Mutational analysis of a nanobody directed at a Dabb family protein

The target was a Dabb family protein from Eubacteriales: MMITHVVFFKMKSEALGKTGNENAQELAEKFQKISEKIPGVISTETGHNYNREERFYDMCLNQKFESKEALEKYLVHPLHLKVREFVFQVIDHRIVVDYEFH

The starting nanobody, numbered sequentially along its chain, was: QVQLVESGGGLVQAGGSLTLSCVASGRTYSIKIMGWFRQAPGKEREFVAAIIRNSGATNYADSVKGRFTISRDDAKNTVYLQMNSLKPEETAVYYCAAIAGRRGGLEDNDEFYWGQGTQVTVSS

Structure prediction before any mutation:
């Protein structure tokens, strides 16, 4: 069973001397880069919300994995852990959905 | 919210072995990932090994694969790093790390927690 991993991020308005939009762009680029290097990642899509109301989330990460085991290996991969340190500095909060598919 | 205490560091001859331990306390139920990093003088902290608490899935730095083993004892909230065939270049302060979630609503906003480190010295 393949896995879809979906994350919605609400960015801090400013962090690390950059705006939330700048950090969201950098975060999306970081996810794309590590996905090319980590085995078991089928696809990685990022999207920035064109609706900019305060109550809306700022960006979406949608990733597909070959299996639950592939997702777990990704979560502890050193490249992903480094991106997660950046996440902690630049986001306000996130929500996650993981589900199986064929 | 999570405290980490390392032990087991010390002086060892090249080719020798050591076992490091890290005991977690506090809000340990929120821990998702535990692992080990190391930092040699004048260098950046580097990843060594990590383990997912629920599944036991592991990952290792390429430089230590086959020689180091991370394991856990969930009943004691402890992770171990068995280090075999140690090399002088592995002299460093070894840090335990944990990624733990915050409780609050439906959001999952993890934090990194670090121990104070334990010195490992590998002599020729």
């Amino acid at each position: 069973m393949m896995i879809t991993h979906v994350v919605f991020f609400k960015m801090k308005s400013e962090a690390l001397g950059k705006t939330g939009n700048e950090n969201a762009q950098e975060l999306a680029e970081k996810f794309q880069k590590i996905s090319e290097k980590i085995p078991g990642v089928i696809s990685t899509e990022t999207g920035h919300n064109y609706n900019r109301e305060e109550r809306f989330y700022d960006m979406c990460l949608n990733q597909k994995f070959e299996s639950k085991e592939a997702l777990e290996k990704y979560l502890v991969h050193p490249l992903h852990l480094k991106v997660r340190e950046f996440v902690f500095q630049v986001i306000d909060h996130r929500i996650v959905v993981d589900y199986e598919f064929h | 919210q999570v405290q980490l205490v390392e032990s087991g560091g010390g002086l060892v001859q090249a080719g020798g072995s050591l076992t490091l331990s890290c005991v977690a306390s506090g809000r340990t139920y929120s821990i998702k990932i535990m692992g080990w990093f190391r930092q040699a003088p004048g260098k950046e902290r580097e990843f060594v090994a990590a383990i997912i608490r629920n599944s036991g899935a592991t990952n290792y730095a390429d430089s230590v694969k086959g020689r180091f083993t991370i394991s856990r004892d969930d009943a004691k909230n402890t992770v171990y790093l068995q280090m075999n065939s140690l090399k002088p270049e592995e002299t460093a302060v070894y840090y335990c790390a944990a990624i733990a979630g915050r409780r609050g609503g439906l959001e999952d906003n993890d934090e990194f927690y670090w121990g104070q480190g334990t010195q490992v010295t590998v002599s020729s």

All structures and binding effects described here were computed, and experiments would be needed to confirm them.

1. The first mutant made from the starting design was S55D + L106N. In CDR2, S55 had hydrogen-bonded to target E72, while L106 in CDR3 had only grazed target I95. The mutant was predicted to bind more weakly and could not be placed reliably on the target. An aspartate facing a glutamate probably caused charge repulsion, although the two mutations were not separated.

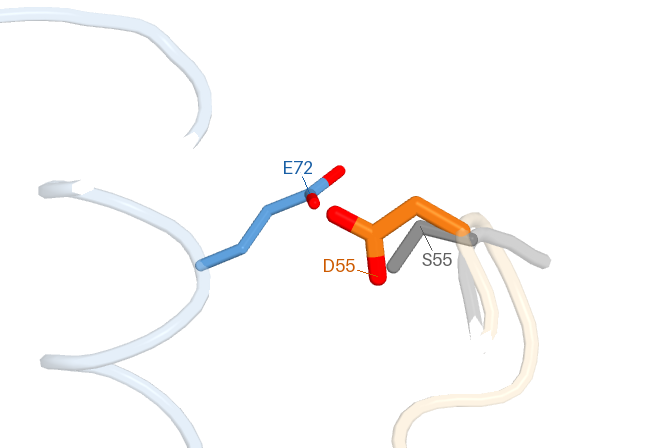
S55D overlaid on the parent's pose near target E72, with the old side chain in gray, the new one in orange and the target in blue. Only one of the repeated predictions is pictured each time, with dashes for its possible hydrogen bonds; the text goes by what most predictions agree on, which may be fewer bonds.

2. E107P replaced a CDR3 glutamate that lay against target H93 and I95. It was predicted to be harmless but offered no gain, so the parent was kept. The proline only brushed target R94, and the backbone hydrogen bond between binder D108 and that arginine disappeared. Apparently the lost contacts were dispensable in this parent, or a stiffer loop compensated.

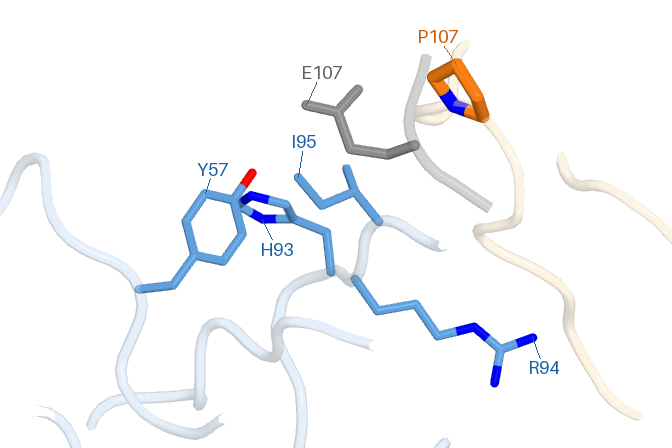
E107P with target Y57, H93, R94 and I95.

3. N59F + N109D changed a CDR2 asparagine resting on target V76 and a CDR3 asparagine in marginal contact with target D92. This mutant was expected to be a weaker binder. No dependable complex emerged. The phenyl ring may have crowded the target's helix, or the new aspartate may have been repelled by target D92.

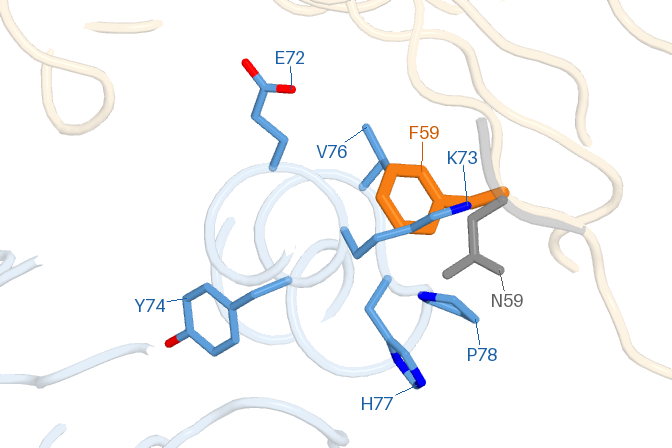
N59F overlaid on the parent's pose, with target residues including K73, V76 and H77.

4. A57R put a long, positive side chain in CDR2, where alanine had scarcely reached target E72. The mutation was predicted to be harmful, and the binding arrangement became uncertain. Although arginine can pair with glutamate, its bulk and the like charge of nearby target K73 may have outweighed any attraction.

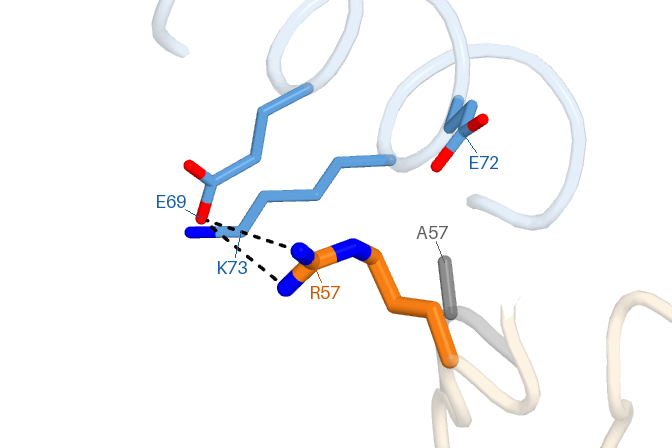
A57R with target E69, E72 and K73.

5. In I52V + S55H, both mutations fell in CDR2, where I52 had contacted target E72 and V76 and S55 had hydrogen-bonded to the same glutamate. The pair was predicted to bind more weakly than the parent, with no well-defined pose. Valine may have covered less of the helix, or histidine may have been too large to reproduce the serine's bond.

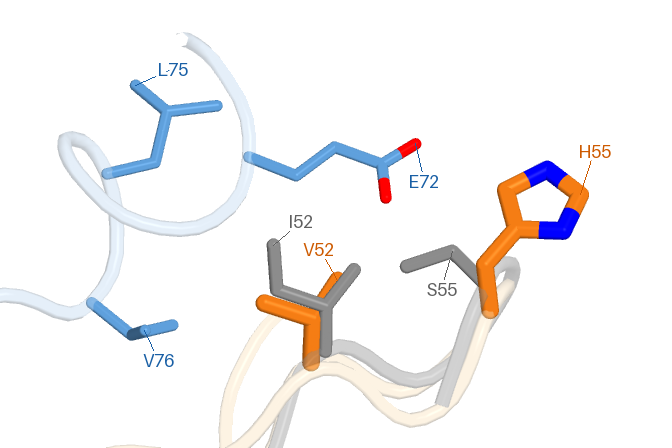
I52V + S55H with target E72, L75 and V76.

6. A57T + G101S altered the alanine at the edge of target E72 and a CDR3 glycine with no persistent target contact. The mutant was expected to be a much stronger binder and became the parent. T57 hydrogen-bonded to target E72 and packed against both E72 and K73. Elsewhere, binder I52 reached target L75, binder N59 bonded to the backbone of target K73, and binder N109 met target I91. The compact, hydroxyl-bearing threonine plausibly seated CDR2 better on the helix. S101 still made no lasting contact, but an effect on loop shape could not be excluded.

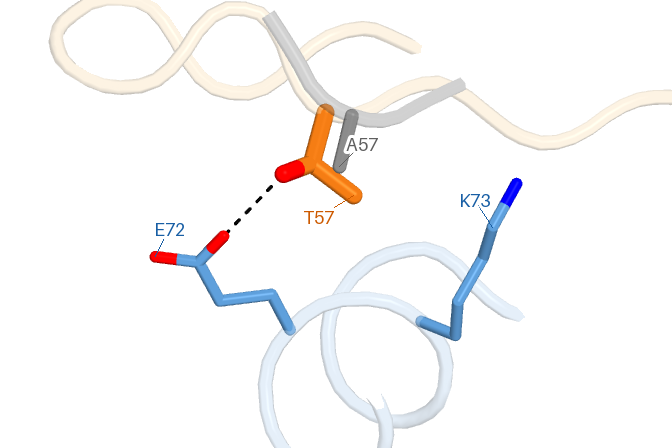
A57T with target E72 and K73.

7. I33P introduced proline into CDR1, at a residue that had leaned on target V76. It was predicted to be very harmful, and no credible complex was obtained. Proline restricts the backbone and lacks an amide hydrogen, so it may have distorted the local structure while also removing a hydrophobic contact.

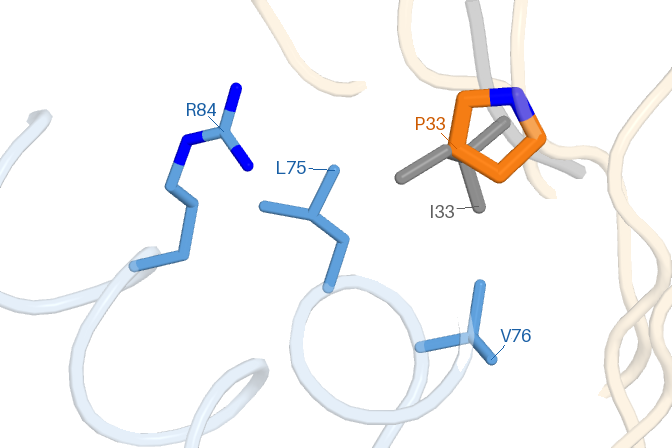
I33P with target L75, V76 and R84.

8. I52V + F112E involved the isoleucine spanning target E72, L75 and V76 and a CDR3 phenylalanine lying on target R84 and E85. The mutant was predicted to bind far more weakly, and its position was unresolved. Glutamate probably sacrificed the ring's broad packing and brought a negative charge near target E85, while the shorter valine may have added to the loss.

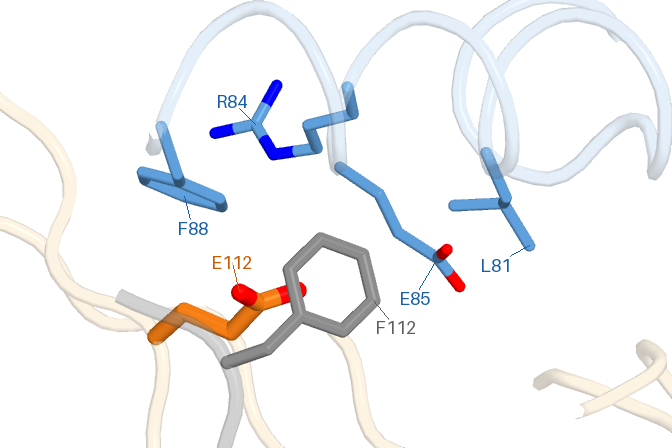
F112E with target L81, R84, E85 and F88.

9. N59T exchanged the asparagine that bonded to the backbone of target K73 and touched target V76. A much weaker binder was expected from this single mutation. It gave no trustworthy pose. Threonine is also polar, but being shorter and branched near the backbone, it probably could not reach the amide's hydrogen-bond partner.

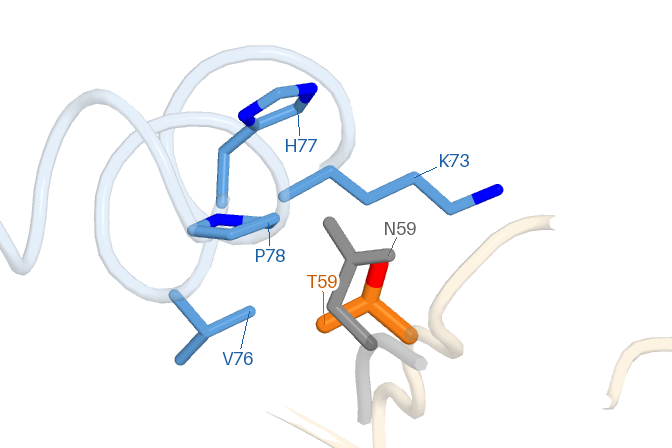
N59T with target K73, V76, H77 and P78.

10. S55N + N109K changed the serine bonded to target E72 and an asparagine that bonded to the backbone of target F88 and I91 while packing against the latter. Together they were predicted to be strongly harmful. N55 kept the hydrogen bond, but K109 merely skimmed target D92 and H93, and binder I52 lost contact with target L75. Losing the backbone bonds at position 109 seemed the likeliest cause, though a shift in CDR2 may have contributed.

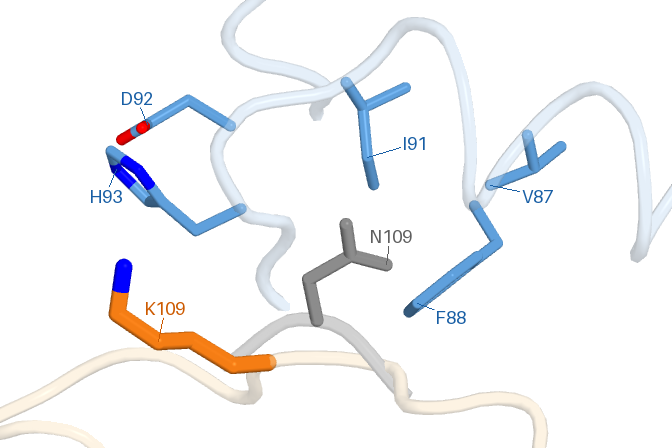
N109K with target V87, F88, I91, D92 and H93.

11. I52F placed an aromatic ring where isoleucine had fitted against target E72, L75 and V76. The mutant was predicted to bind much more weakly and had no reliable placement. Hydrophobicity alone appeared insufficient, as the rigid ring was probably too large for the space beside the helix.

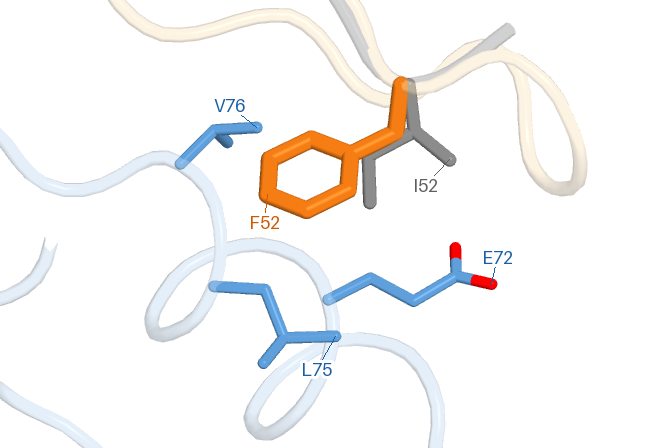
I52F overlaid on the parent's pose, with target E72, L75 and V76.

12. A50S added a hydroxyl to the CDR2 alanine that sat against target V76. It was predicted to be severely harmful, leaving the complex ill-defined. A likely explanation was the cost of burying a polar group against a nonpolar side chain that offered no hydrogen bond in return.

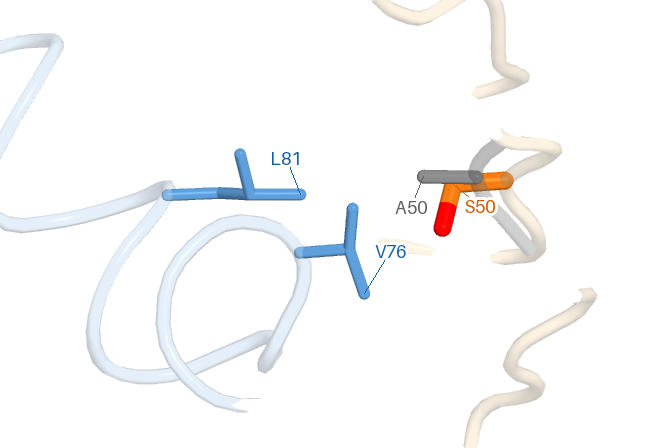
A50S with target V76 and L81.

13. L106P replaced a CDR3 leucine in glancing contact with target R94 and I95. This mutant was predicted to bind more tightly and was carried forward as the parent. Proline touched the same residues just as lightly, so contacts did not explain the gain. It may have held the loop closer to its bound shape.

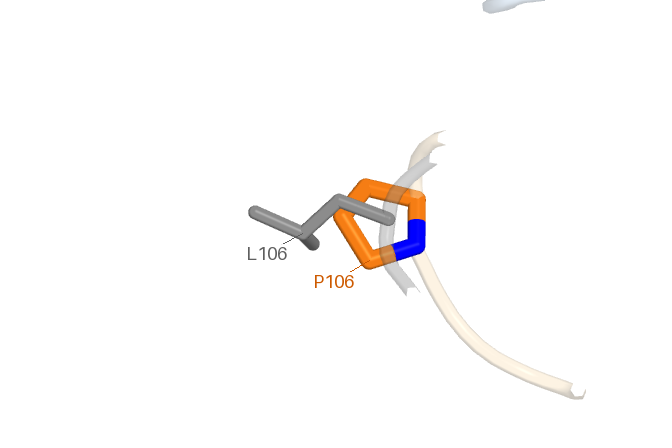
L106P, with no target residue near enough to be drawn.

14. In E107I + N109K, the original glutamate had bonded to target Y57 and lain against H93 and I95, and the asparagine had held the backbone of target F88 and I91. The result was expected to be a far weaker binder. I107 retained the packing without the hydrogen bond, while K109 formed a salt bridge with target D92 and contacted H93. The new charge pair apparently could not make up for the hydrogen bonds lost at the two positions.

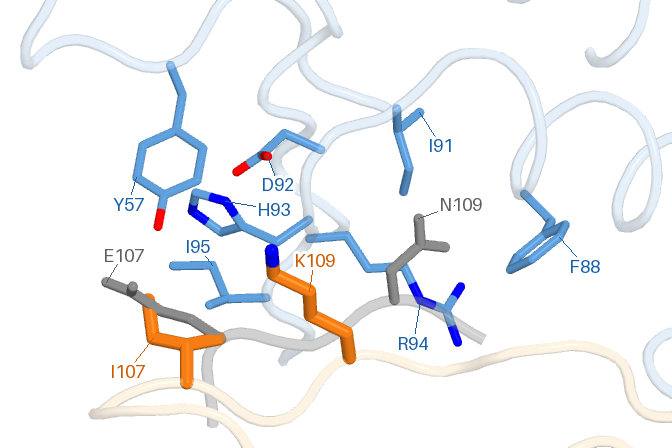
E107I + N109K with target residues including Y57, F88, I91, D92 and H93.

15. D108G + F112L removed a CDR3 aspartate whose backbone paired with that of target R94, along with the ring resting on target R84 and E85. The combination was predicted to be harmful. G108 made only faint contact with target H93 and R94, L112 lay against target F88, and binder N109 lost its hold on target I91. A more flexible backbone, a smaller hydrophobic group or both may have loosened CDR3.

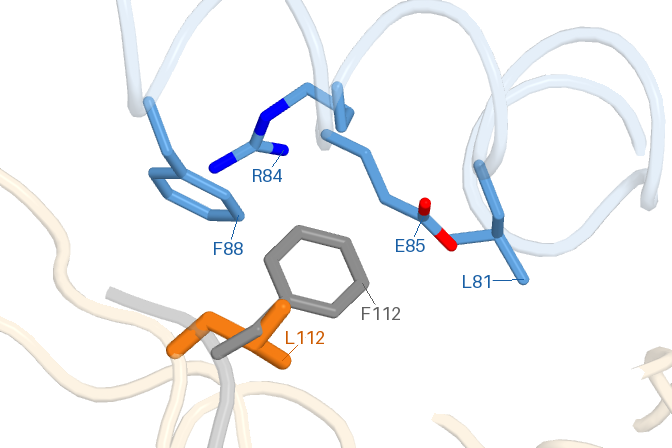
F112L with target L81, R84, E85 and F88.

16. T57K + E111I changed the threonine engaged with target E72 and K73 and a CDR3 glutamate lying against target F88. The mutant was predicted to bind far more weakly, and no convincing pose was found. As with arginine earlier, a long cation at position 57 probably fitted poorly beside target K73, and here the hydroxyl was lost too. The share of E111I remained unknown.

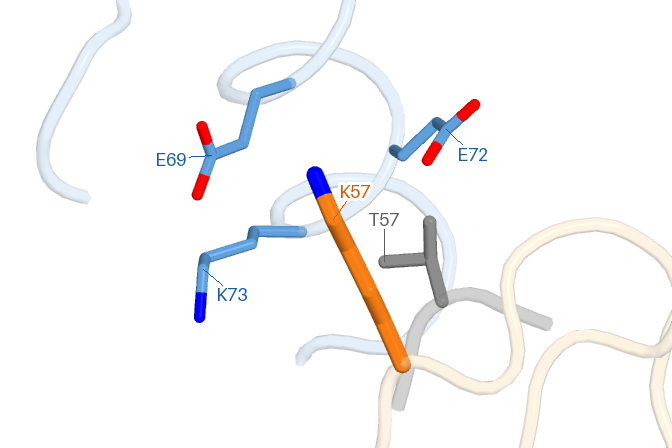
T57K with target E69, E72 and K73.

17. T58E + F112H altered a CDR2 threonine whose backbone bonded to target K73 and the phenylalanine on target R84 and E85. These mutations were predicted to be very harmful and left the binding mode unclear. The smaller, more polar histidine may have packed poorly, although glutamate could also have disturbed the CDR2 backbone.

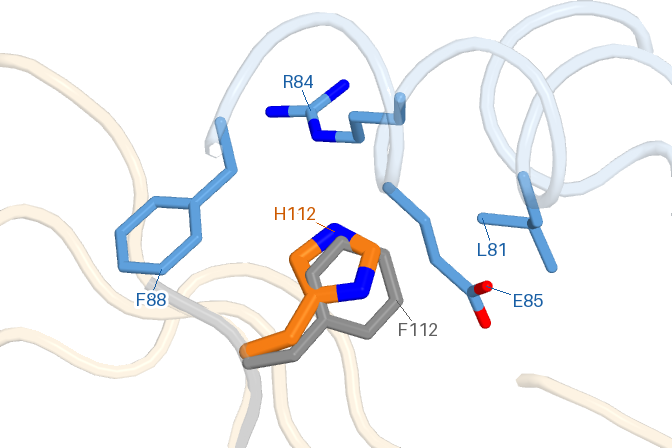
F112H with target L81, R84, E85 and F88.

18. I52L + E111T replaced the isoleucine on target E72, L75 and V76 and the glutamate on target F88. The mutant was expected to be a stronger binder, and both mutations were retained. L52 kept the same partners, whereas T111 hardly reached target F88. Binder D108 gained packing and a salt bridge with target R94, and binder K32 no longer sat close to that like-charged arginine, though binder N109 lost its contacts with target I91. Better electrostatics around the arginine or a better fit of leucine may have been responsible, but neither mutation was tested alone.

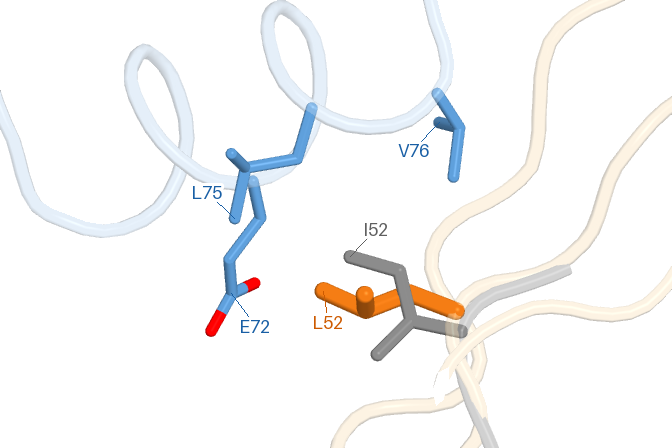
I52L with target E72, L75 and V76.

The best design overall carried I52L + A57T + G101S + L106P + E111T. It had a confidently modelled interface and was predicted to bind far more tightly than the starting nanobody.

Its sequence was: QVQLVESGGGLVQAGGSLTLSCVASGRTYSIKIMGWFRQAPGKEREFVAAILRNSGTTNYADSVKGRFTISRDDAKNTVYLQMNSLKPEETAVYYCAAIASRRGGPEDNDTFYWGQGTQVTVSS

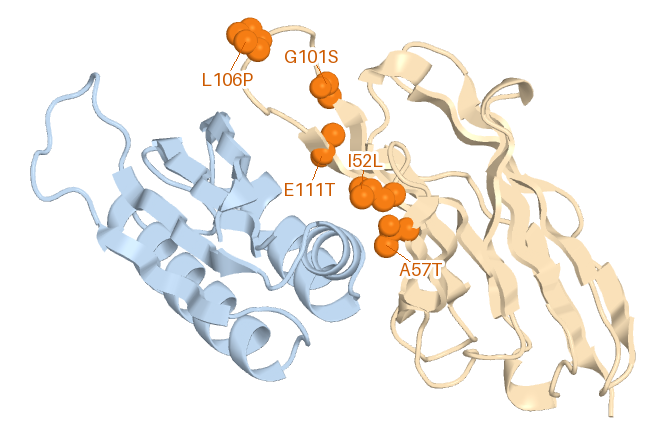
The final complex, with the target in pale blue, the binder in pale orange and the side chains that differ from the start as orange spheres.

The predictions favored a close, nonpolar fit around target L75 and V76, supplied by binder I33, a small A50 and leucine or isoleucine at position 52. Framework F47, which was never varied, covered target P78 and L81. Beside this patch they favored compact polar groups, with binder S55 and T57 bonding to target E72, and binder N59 and the T58 backbone engaging target K73. Proline at binder position 33, serine at 50, phenylalanine at 52, arginine at 57 and threonine at 59 were each predicted to be harmful alone.

In CDR3, the favored design paired binder D108 and D110 with target R94 and R84, respectively, set binder I99 against target F88, and laid the ring of binder F112 across target R84, E85 and F88. Proline at binder position 106 was predicted to help without adding contacts. On the less certain evidence of double mutants, the predictions argued against replacing binder S55 or F112, or placing a charge at position 109, even where it could form a salt bridge.